Biochemist: A phenylalanine in an acidic stretch of helix marks the site on this target, a Treponema transcriptional regulator containing an XRE-family HTH domain.

Target sequence: MEETMGDRIARLMKAKNLSQKEFAQAIESTEASVSRYLSNAREPGAKVLVKIANVLGVTVDEIVGKEDESDFSAEFPRIKLLLARNSKIITNEQKKEIINALLTDSTEDSGETF

Starting minibinder: SPAEREERARVRALFIFLPVIRLVKQGVSRKRINRIAERAAERNGVHGPARRFLRLLTRELFRRAARAAARQ

Co-folded model of the target and the binder:
């Protein structure tokens, strides 16, 4: 299984020799909240993510995990299905916008780029 | 049903994602985009799997923007 966000945070905390108590204090949070982030029971909001990144000496992207690119390939059919099943409330223009921003795999370059 | 509730939450995540697409195209920073998306998710009750779905969408968008920039 791929490393979760919580696993990544835990690993980086260990690398810095920070306990959950010390980490909670450093990000101005509670140990209960930290425990939930580490177990993936709740994902940190953007402000909390910035504090976590600063304390751990990494970027937000390193915490979010760029290695999750393979997970997007698994989600592609689900996104297409979701758009199709909700055509009543998602306009064709909105679908095109989402598809163009995310979903060009299995197709060659658009005729508009090179 | 639980499946229908999860699908509706994923649709809400898509509606949060739509303005994020414009902000990335306008060059708004990744830090600011993450802040905006997380606040919108919190306000709209997007939690658990649907929150992870929104984060996946946002990460893919940033990845694609980085690839486009690298081709310059």
């Amino acid at each position: 299984m791929e490393e979760t966000m919580g696993d990544r945070i835990a690993r980086l905390m260990k690398a810095k020799n920070l306990s959950q108590k010390e980490f909670a204090q450093a990000i101005e949070s509670t140990e209960a909240s930290v425990s939930r982030y580490l177990s993936n029971a709740r994902e940190p909001g953007a402000k909390v993510l910035v504090k976590i990144a600063n304390v751990l000496g990494v970027t937000v992207d390193e915490i979010v995990g760029k290695e999750d690119e393979s997970d997007f390939s698994a989600e592609f059919p689900r996104i297409k299905l979701l758009l199709a099943r909700n055509s009543k409330i998602i306009t064709n223009e909105q679908k095109k916008e989402i598809i163009n921003a995310l979903l060009t795999d299995s197709t060659e370059d658009s005729g508009e780029t090179f | 049903s639980p499946a229908e509730r999860e699908e509706r939450a994923r649709v809400r995540a898509l509606f949060i994602f739509l303005p994020v697409i414009r902000l990335v195209k306008q060059g708004v920073s990744r830090k600011r985009i993450n802040r905006i998306a997380e606040r919108a998710a919190e306000r709209n009750g997007v939690h658990g799997p649907a929150r992870r779905f929104l984060r996946l969408l946002t990460r893919e968008l940033f990845r694609r923007a980085a690839r486009a920039a690298a081709r310059q």

How do they meet?

Structural biologist: Every structure and outcome here is a computed prediction, untested by experiment. Binder helix 1 lays L14, F15, F17 and L18 across a patch including target L82, I90, I98 and L102. Helix 3 sets F53 against target I79 and L82, and L56 and E60 against that phenylalanine, F72. Each variant is compared with its parent, the best design so far, and only an improvement replaces it.

Biochemist: What is the expected outcome of K31R/E60R?

Structural biologist: Probably unchanged binding in the model, so the parent stays. R60 keeps target F72 and L102, adding salt bridges to D68 and E69 and a hydrogen bond to the L102 backbone. However, the pose shifts, and R31 on helix 2 nears target R42, whereas lysine had no stable partner. That repulsion may offset the gains.

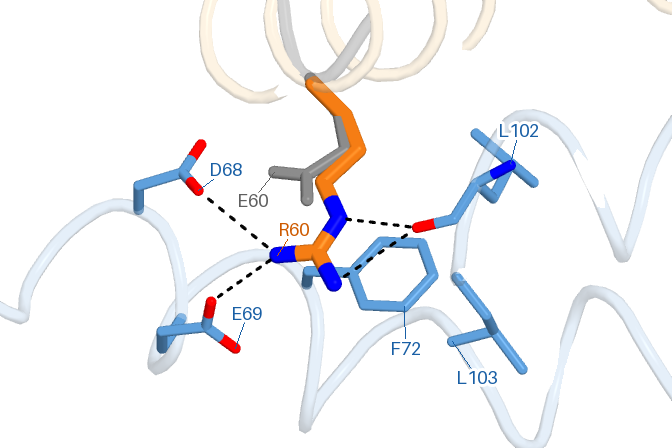
E60R, old side chain gray and new orange, with target D68, E69, F72 and L102 in blue. Throughout, dashed lines are the polar contacts of just the one model drawn; the description keeps to bonds found in a majority of the models.

Biochemist: Evaluate the effect of K31N/R64N on affinity.

Structural biologist: Predicted affinity increases, and this becomes the parent. Position 31 remains unengaged. N64 keeps arginine's hydrogen bond to the target A101 backbone but leaves L102, which binder L57 now touches. A compact amide may fit better here, though neither change is tested alone.

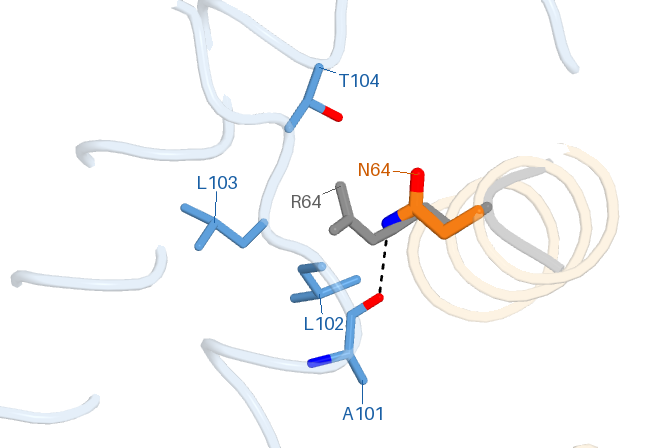
R64N beside target A101, L102, L103 and T104.

Biochemist: I'm curious whether L14Y/F15T holds the target more firmly than the parent.

Structural biologist: No, far less firmly, by prediction. The variant cannot be placed reliably. In the parent, L14 meets target L82 and I98, and F15 meets I90. Tyrosine may crowd the first spot, while small, polar threonine may leave the second uncovered.

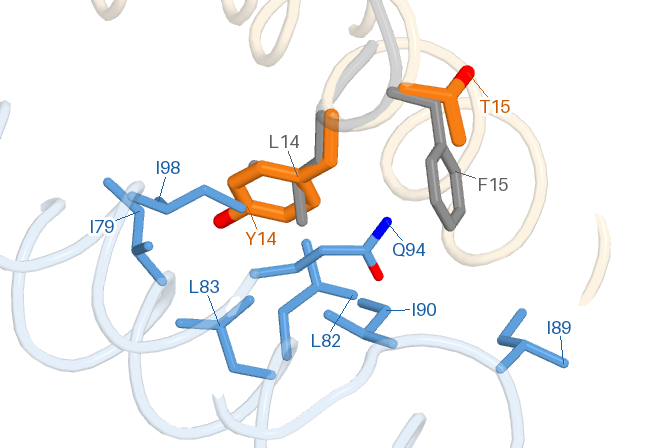
L14Y/F15T overlaid on the parent's pose, with target L82, I90 and I98.

Biochemist: Would F53R/N64I be a stronger or weaker candidate?

Structural biologist: Much weaker, the prediction suggests, with no dependable binding geometry. Arginine would bring charge to where F53 meets the target's nonpolar I79 and L82, and isoleucine's side chain cannot replace N64's hydrogen bond to A101. Either could be responsible.

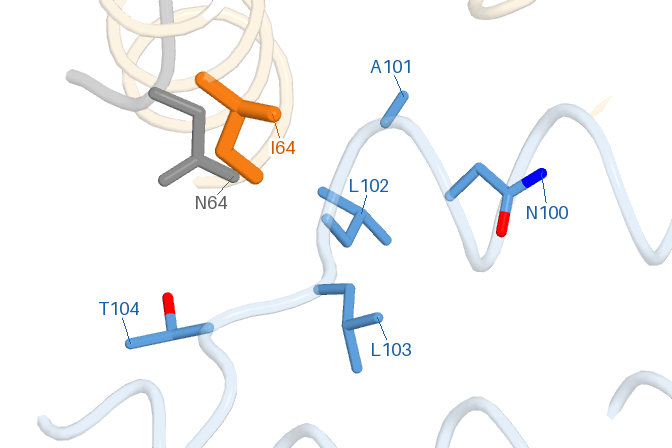
N64I overlaid on the parent's pose, with target N100 through T104.

Biochemist: What should we expect from E60L/A68M?

Structural biologist: Binding is predicted to be about unchanged, so neither is kept. Leucine retains glutamate's contacts with target F72 and L102 and adds D68, but binder L56 loses F72, perhaps an even trade. M68, like alanine, finds no lasting partner.

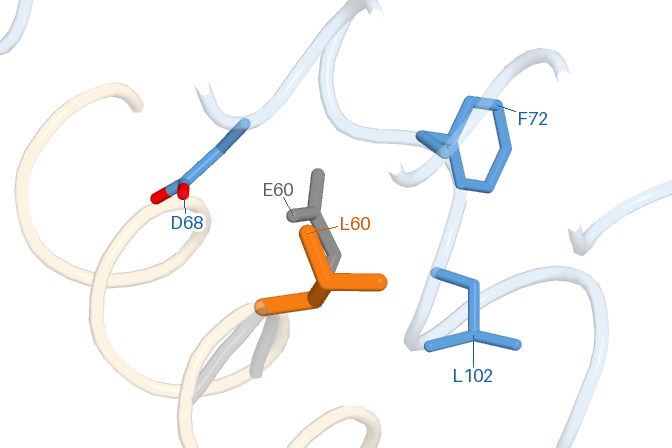
E60L with target D68, F72 and L102.

Biochemist: How does V11I/I36L affect affinity?

Structural biologist: There is no discernible predicted effect, and the parent stands. On helix 1, position 11 keeps target N86 and exchanges I89 for L82, one greasy neighbor for another. Position 36 on helix 2 stays outside the interface. Binder A66 gains target L49, while R59 loses its salt bridge to D68.

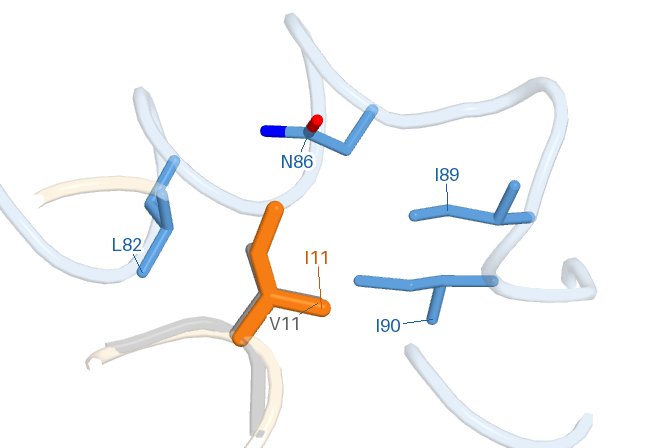
V11I among target L82, N86, I89 and I90.

Biochemist: Does R55D/L57V leave the target more firmly bound?

Structural biologist: No, about as firmly in the model, so the parent remains. On helix 3, position 55 makes no persistent contact with either charge, and V57 still reaches target L102 as leucine does. That may explain the tolerance.

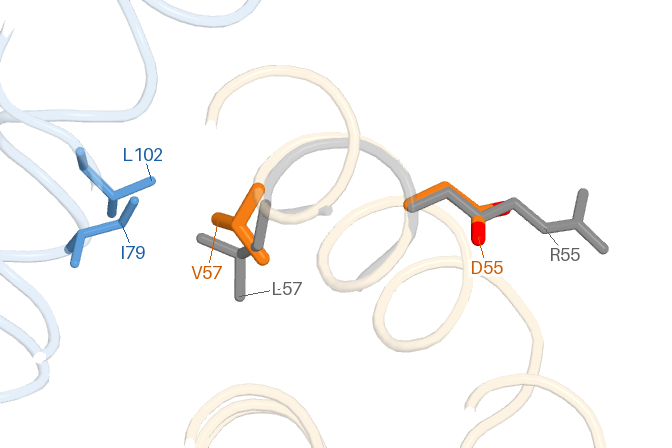
R55D/L57V with target I79 and L102.

Biochemist: Is V11L/F15A a stronger or weaker prospect?

Structural biologist: Weaker, as modelled, and it is dropped. L11 trades target I89 for L82, much as the tolerated isoleucine does. Suspicion therefore falls on A15, which loses the ring's contact with target I90, though the pair is not separated. Binder F53 also loses target L82.

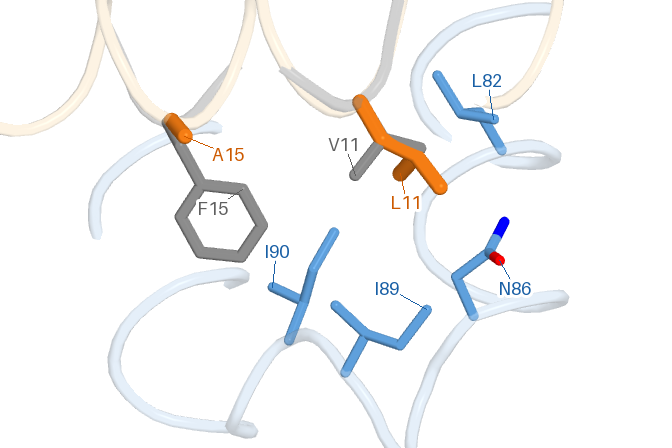
V11L/F15A with target L82, N86, I89 and I90.

Biochemist: What is the likely outcome of L56F/E60R?

Structural biologist: Improved binding is predicted, making this the parent. F56 keeps leucine's contacts with target F72 and E75 and extends to D71. R60 again adds salt bridges to D68 and E69 and a bond to the L102 backbone. Elsewhere, binder R30 reaches target P44 and G45, and R59 moves from target D68 to E43. A broad ring and a positive charge plausibly suit a phenylalanine surrounded by acids. Since E60R brings no gain alongside K31R, its company seems to matter.

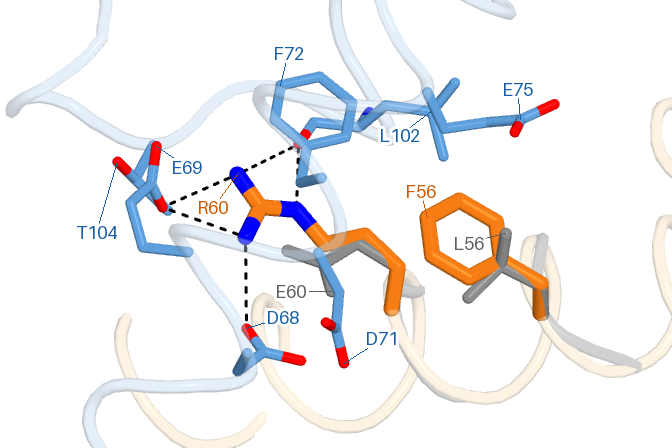
L56F/E60R with target D68, E69, D71, F72, E75 and L102.

Biochemist: Assess the effect of R10M/N64R on affinity.

Structural biologist: Computed affinity decreases sharply. On helix 1, M10 keeps target L82 but loses both the salt bridge to E75 and a like-charge approach to R78. Asparagine at 64 bonds to the backbone of target A101, L102 and L103, where a helix ends. Arginine bonds to N100, A101 and L103 and pairs with D105. Those contacts look favorable, so they don't readily explain so large a drop.

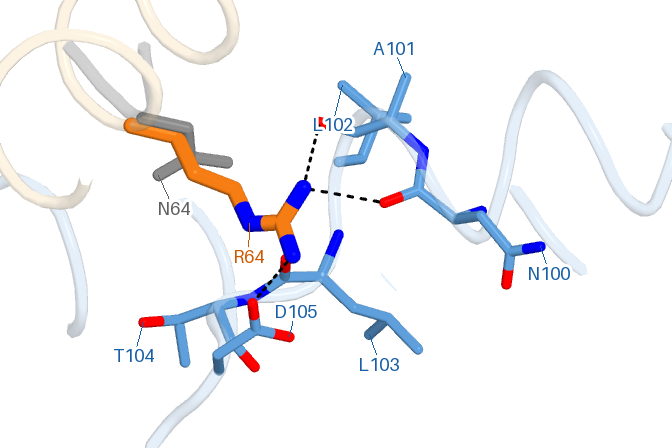
N64R beside target N100 through D105.

Biochemist: I wonder whether R59H/N64Y grips more firmly.

Structural biologist: No, the predicted grip is far looser. H59 gives up target E43 and only grazes E67. Y64 rests on T104 and D105 but forfeits asparagine's backbone bonds, and binder R60 loses its bridge to D68. A bulky ring probably substitutes poorly for those polar links.

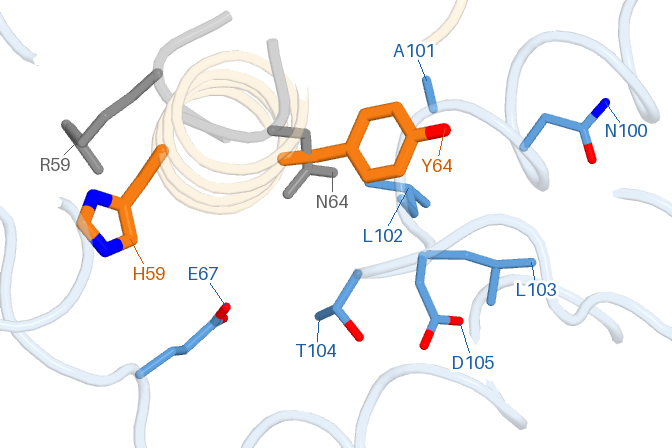
R59H/N64Y with target E67 and N100 through D105.

Biochemist: Would R59P/R60I bind more strongly or more weakly?

Structural biologist: Much more weakly, according to the model. I60 still touches target F72 and L102 but lacks arginine's salt bridges and backbone bond. P59 leaves E43 and merely brushes D68. Proline may also distort helix 3, and leucine at 60 is tolerated in an earlier parent, so isoleucine cannot simply take the blame.

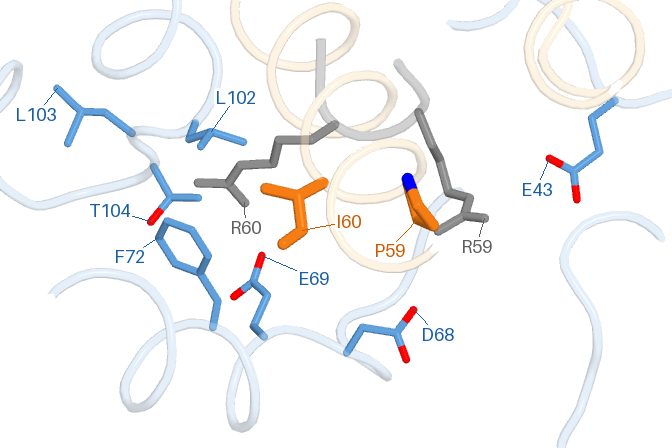
R59P/R60I with target E43, D68, E69, F72 and L102.

Biochemist: What outcome is expected for A65W/A69L?

Structural biologist: Probably diminished binding, by prediction, so the parent stays. Late in helix 3, W65 only skims target A46, as alanine does. Position 69 goes from grazing V50 to lying against A46 and K47. Binder R30 loses target P44 and G45 and bonds to V64 instead, suggesting that the bulk disturbs the neighboring fit.

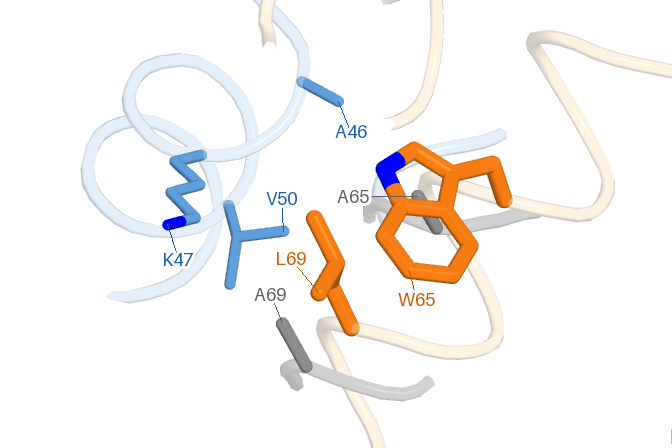
A65W/A69L with target A46, K47 and V50.

Biochemist: Evaluate R10M/A65R for affinity.

Structural biologist: Modelled affinity decreases, and the variant is set aside. M10 again keeps target L82 without the E75 bridge. R65 loses alanine's faint touch on target A46 and finds no regular partner. Binder R60 and R63 also lose bridges to target D68 and E43, respectively, which may contribute.

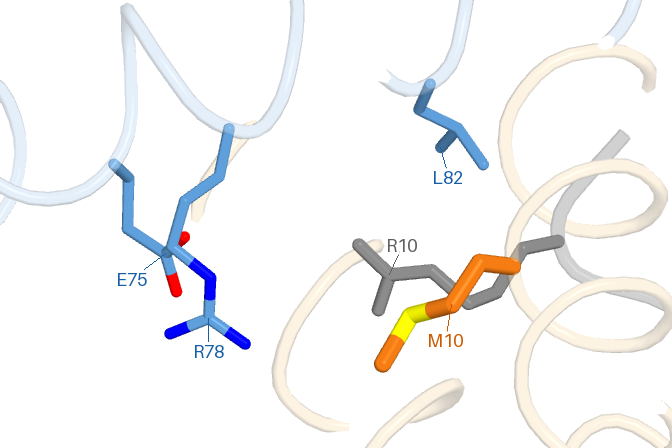
R10M with target E75, R78 and L82.

Biochemist: Is the target held more firmly with F17R/R60F?

Structural biologist: No, far less firmly in the prediction, with no trustworthy placement. On helix 1, F17 covers target I98, A101 and L102, an unlikely home for arginine's charge. Phenylalanine at 60 cannot form the bridges to target D68 and E69. Either mismatch could matter.

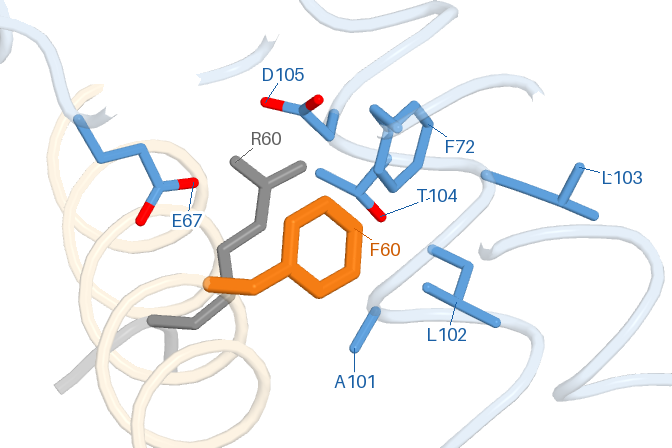
R60F with target E67, F72 and A101 through D105.

Biochemist: Would R10M/A68R be a stronger or weaker candidate?

Structural biologist: Stronger, the model suggests, and both changes are kept. Where alanine had no stable contact, binder R68 hydrogen-bonds to the backbone of target N100 and L103, plausibly suiting the free carbonyls at that helix end. M10 retains target L82 while leaving E75 and R78. Because R10M also appears in two poorer variants, A68R is the likelier source of the gain, though it is never tested alone.

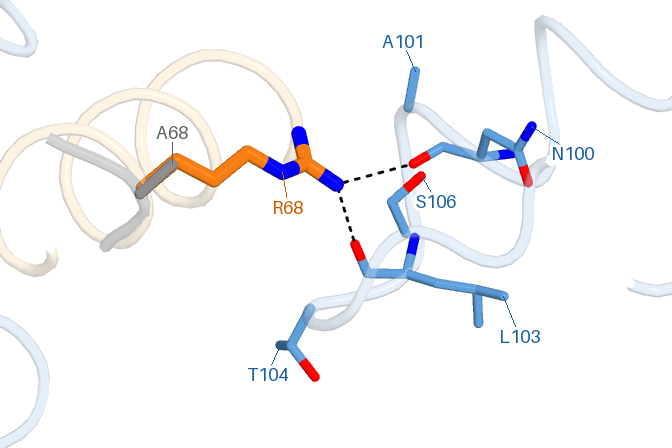
A68R with target N100, A101, L103, T104 and S106.

Biochemist: Which design comes out best?

Structural biologist: The one carrying R10M/K31N/L56F/E60R/R64N/A68R, predicted to bind far better than the start.

Its sequence: SPAEREERAMVRALFIFLPVIRLVKQGVSRNRINRIAERAAERNGVHGPARRFLRFLTRRLFRNAARRAARQ

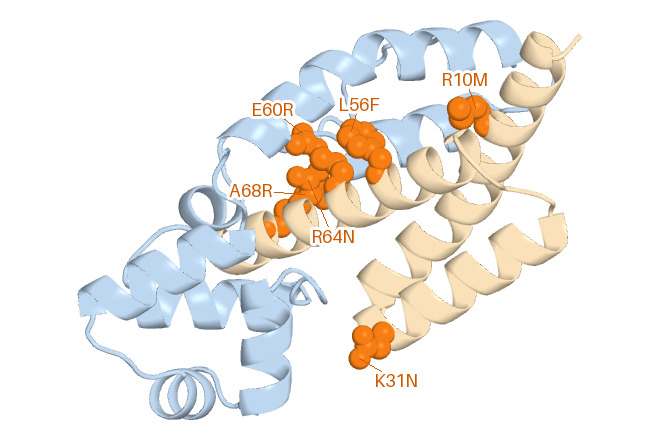
The whole final complex, target pale blue and binder pale orange, with changed side chains as orange spheres.

Biochemist: What does this target want from a binder?

Structural biologist: The predictions favor nonpolar binder residues at 14, 15, 17 and 53, covering target I79, L82, I90, I98 and L102, with similar aliphatic swaps tolerated at 11 and 57. They favor an aromatic at 56 together with arginine at 60 around target F72 and its acidic neighbors, and asparagine at 64 and arginine at 68 bonding to the target backbone from N100 to L103. Judging from paired changes, they disfavor charge at 17 or 53, small residues at 15, larger or nonpolar replacements for N64, proline within helix 3, and bulk around 65 and 69.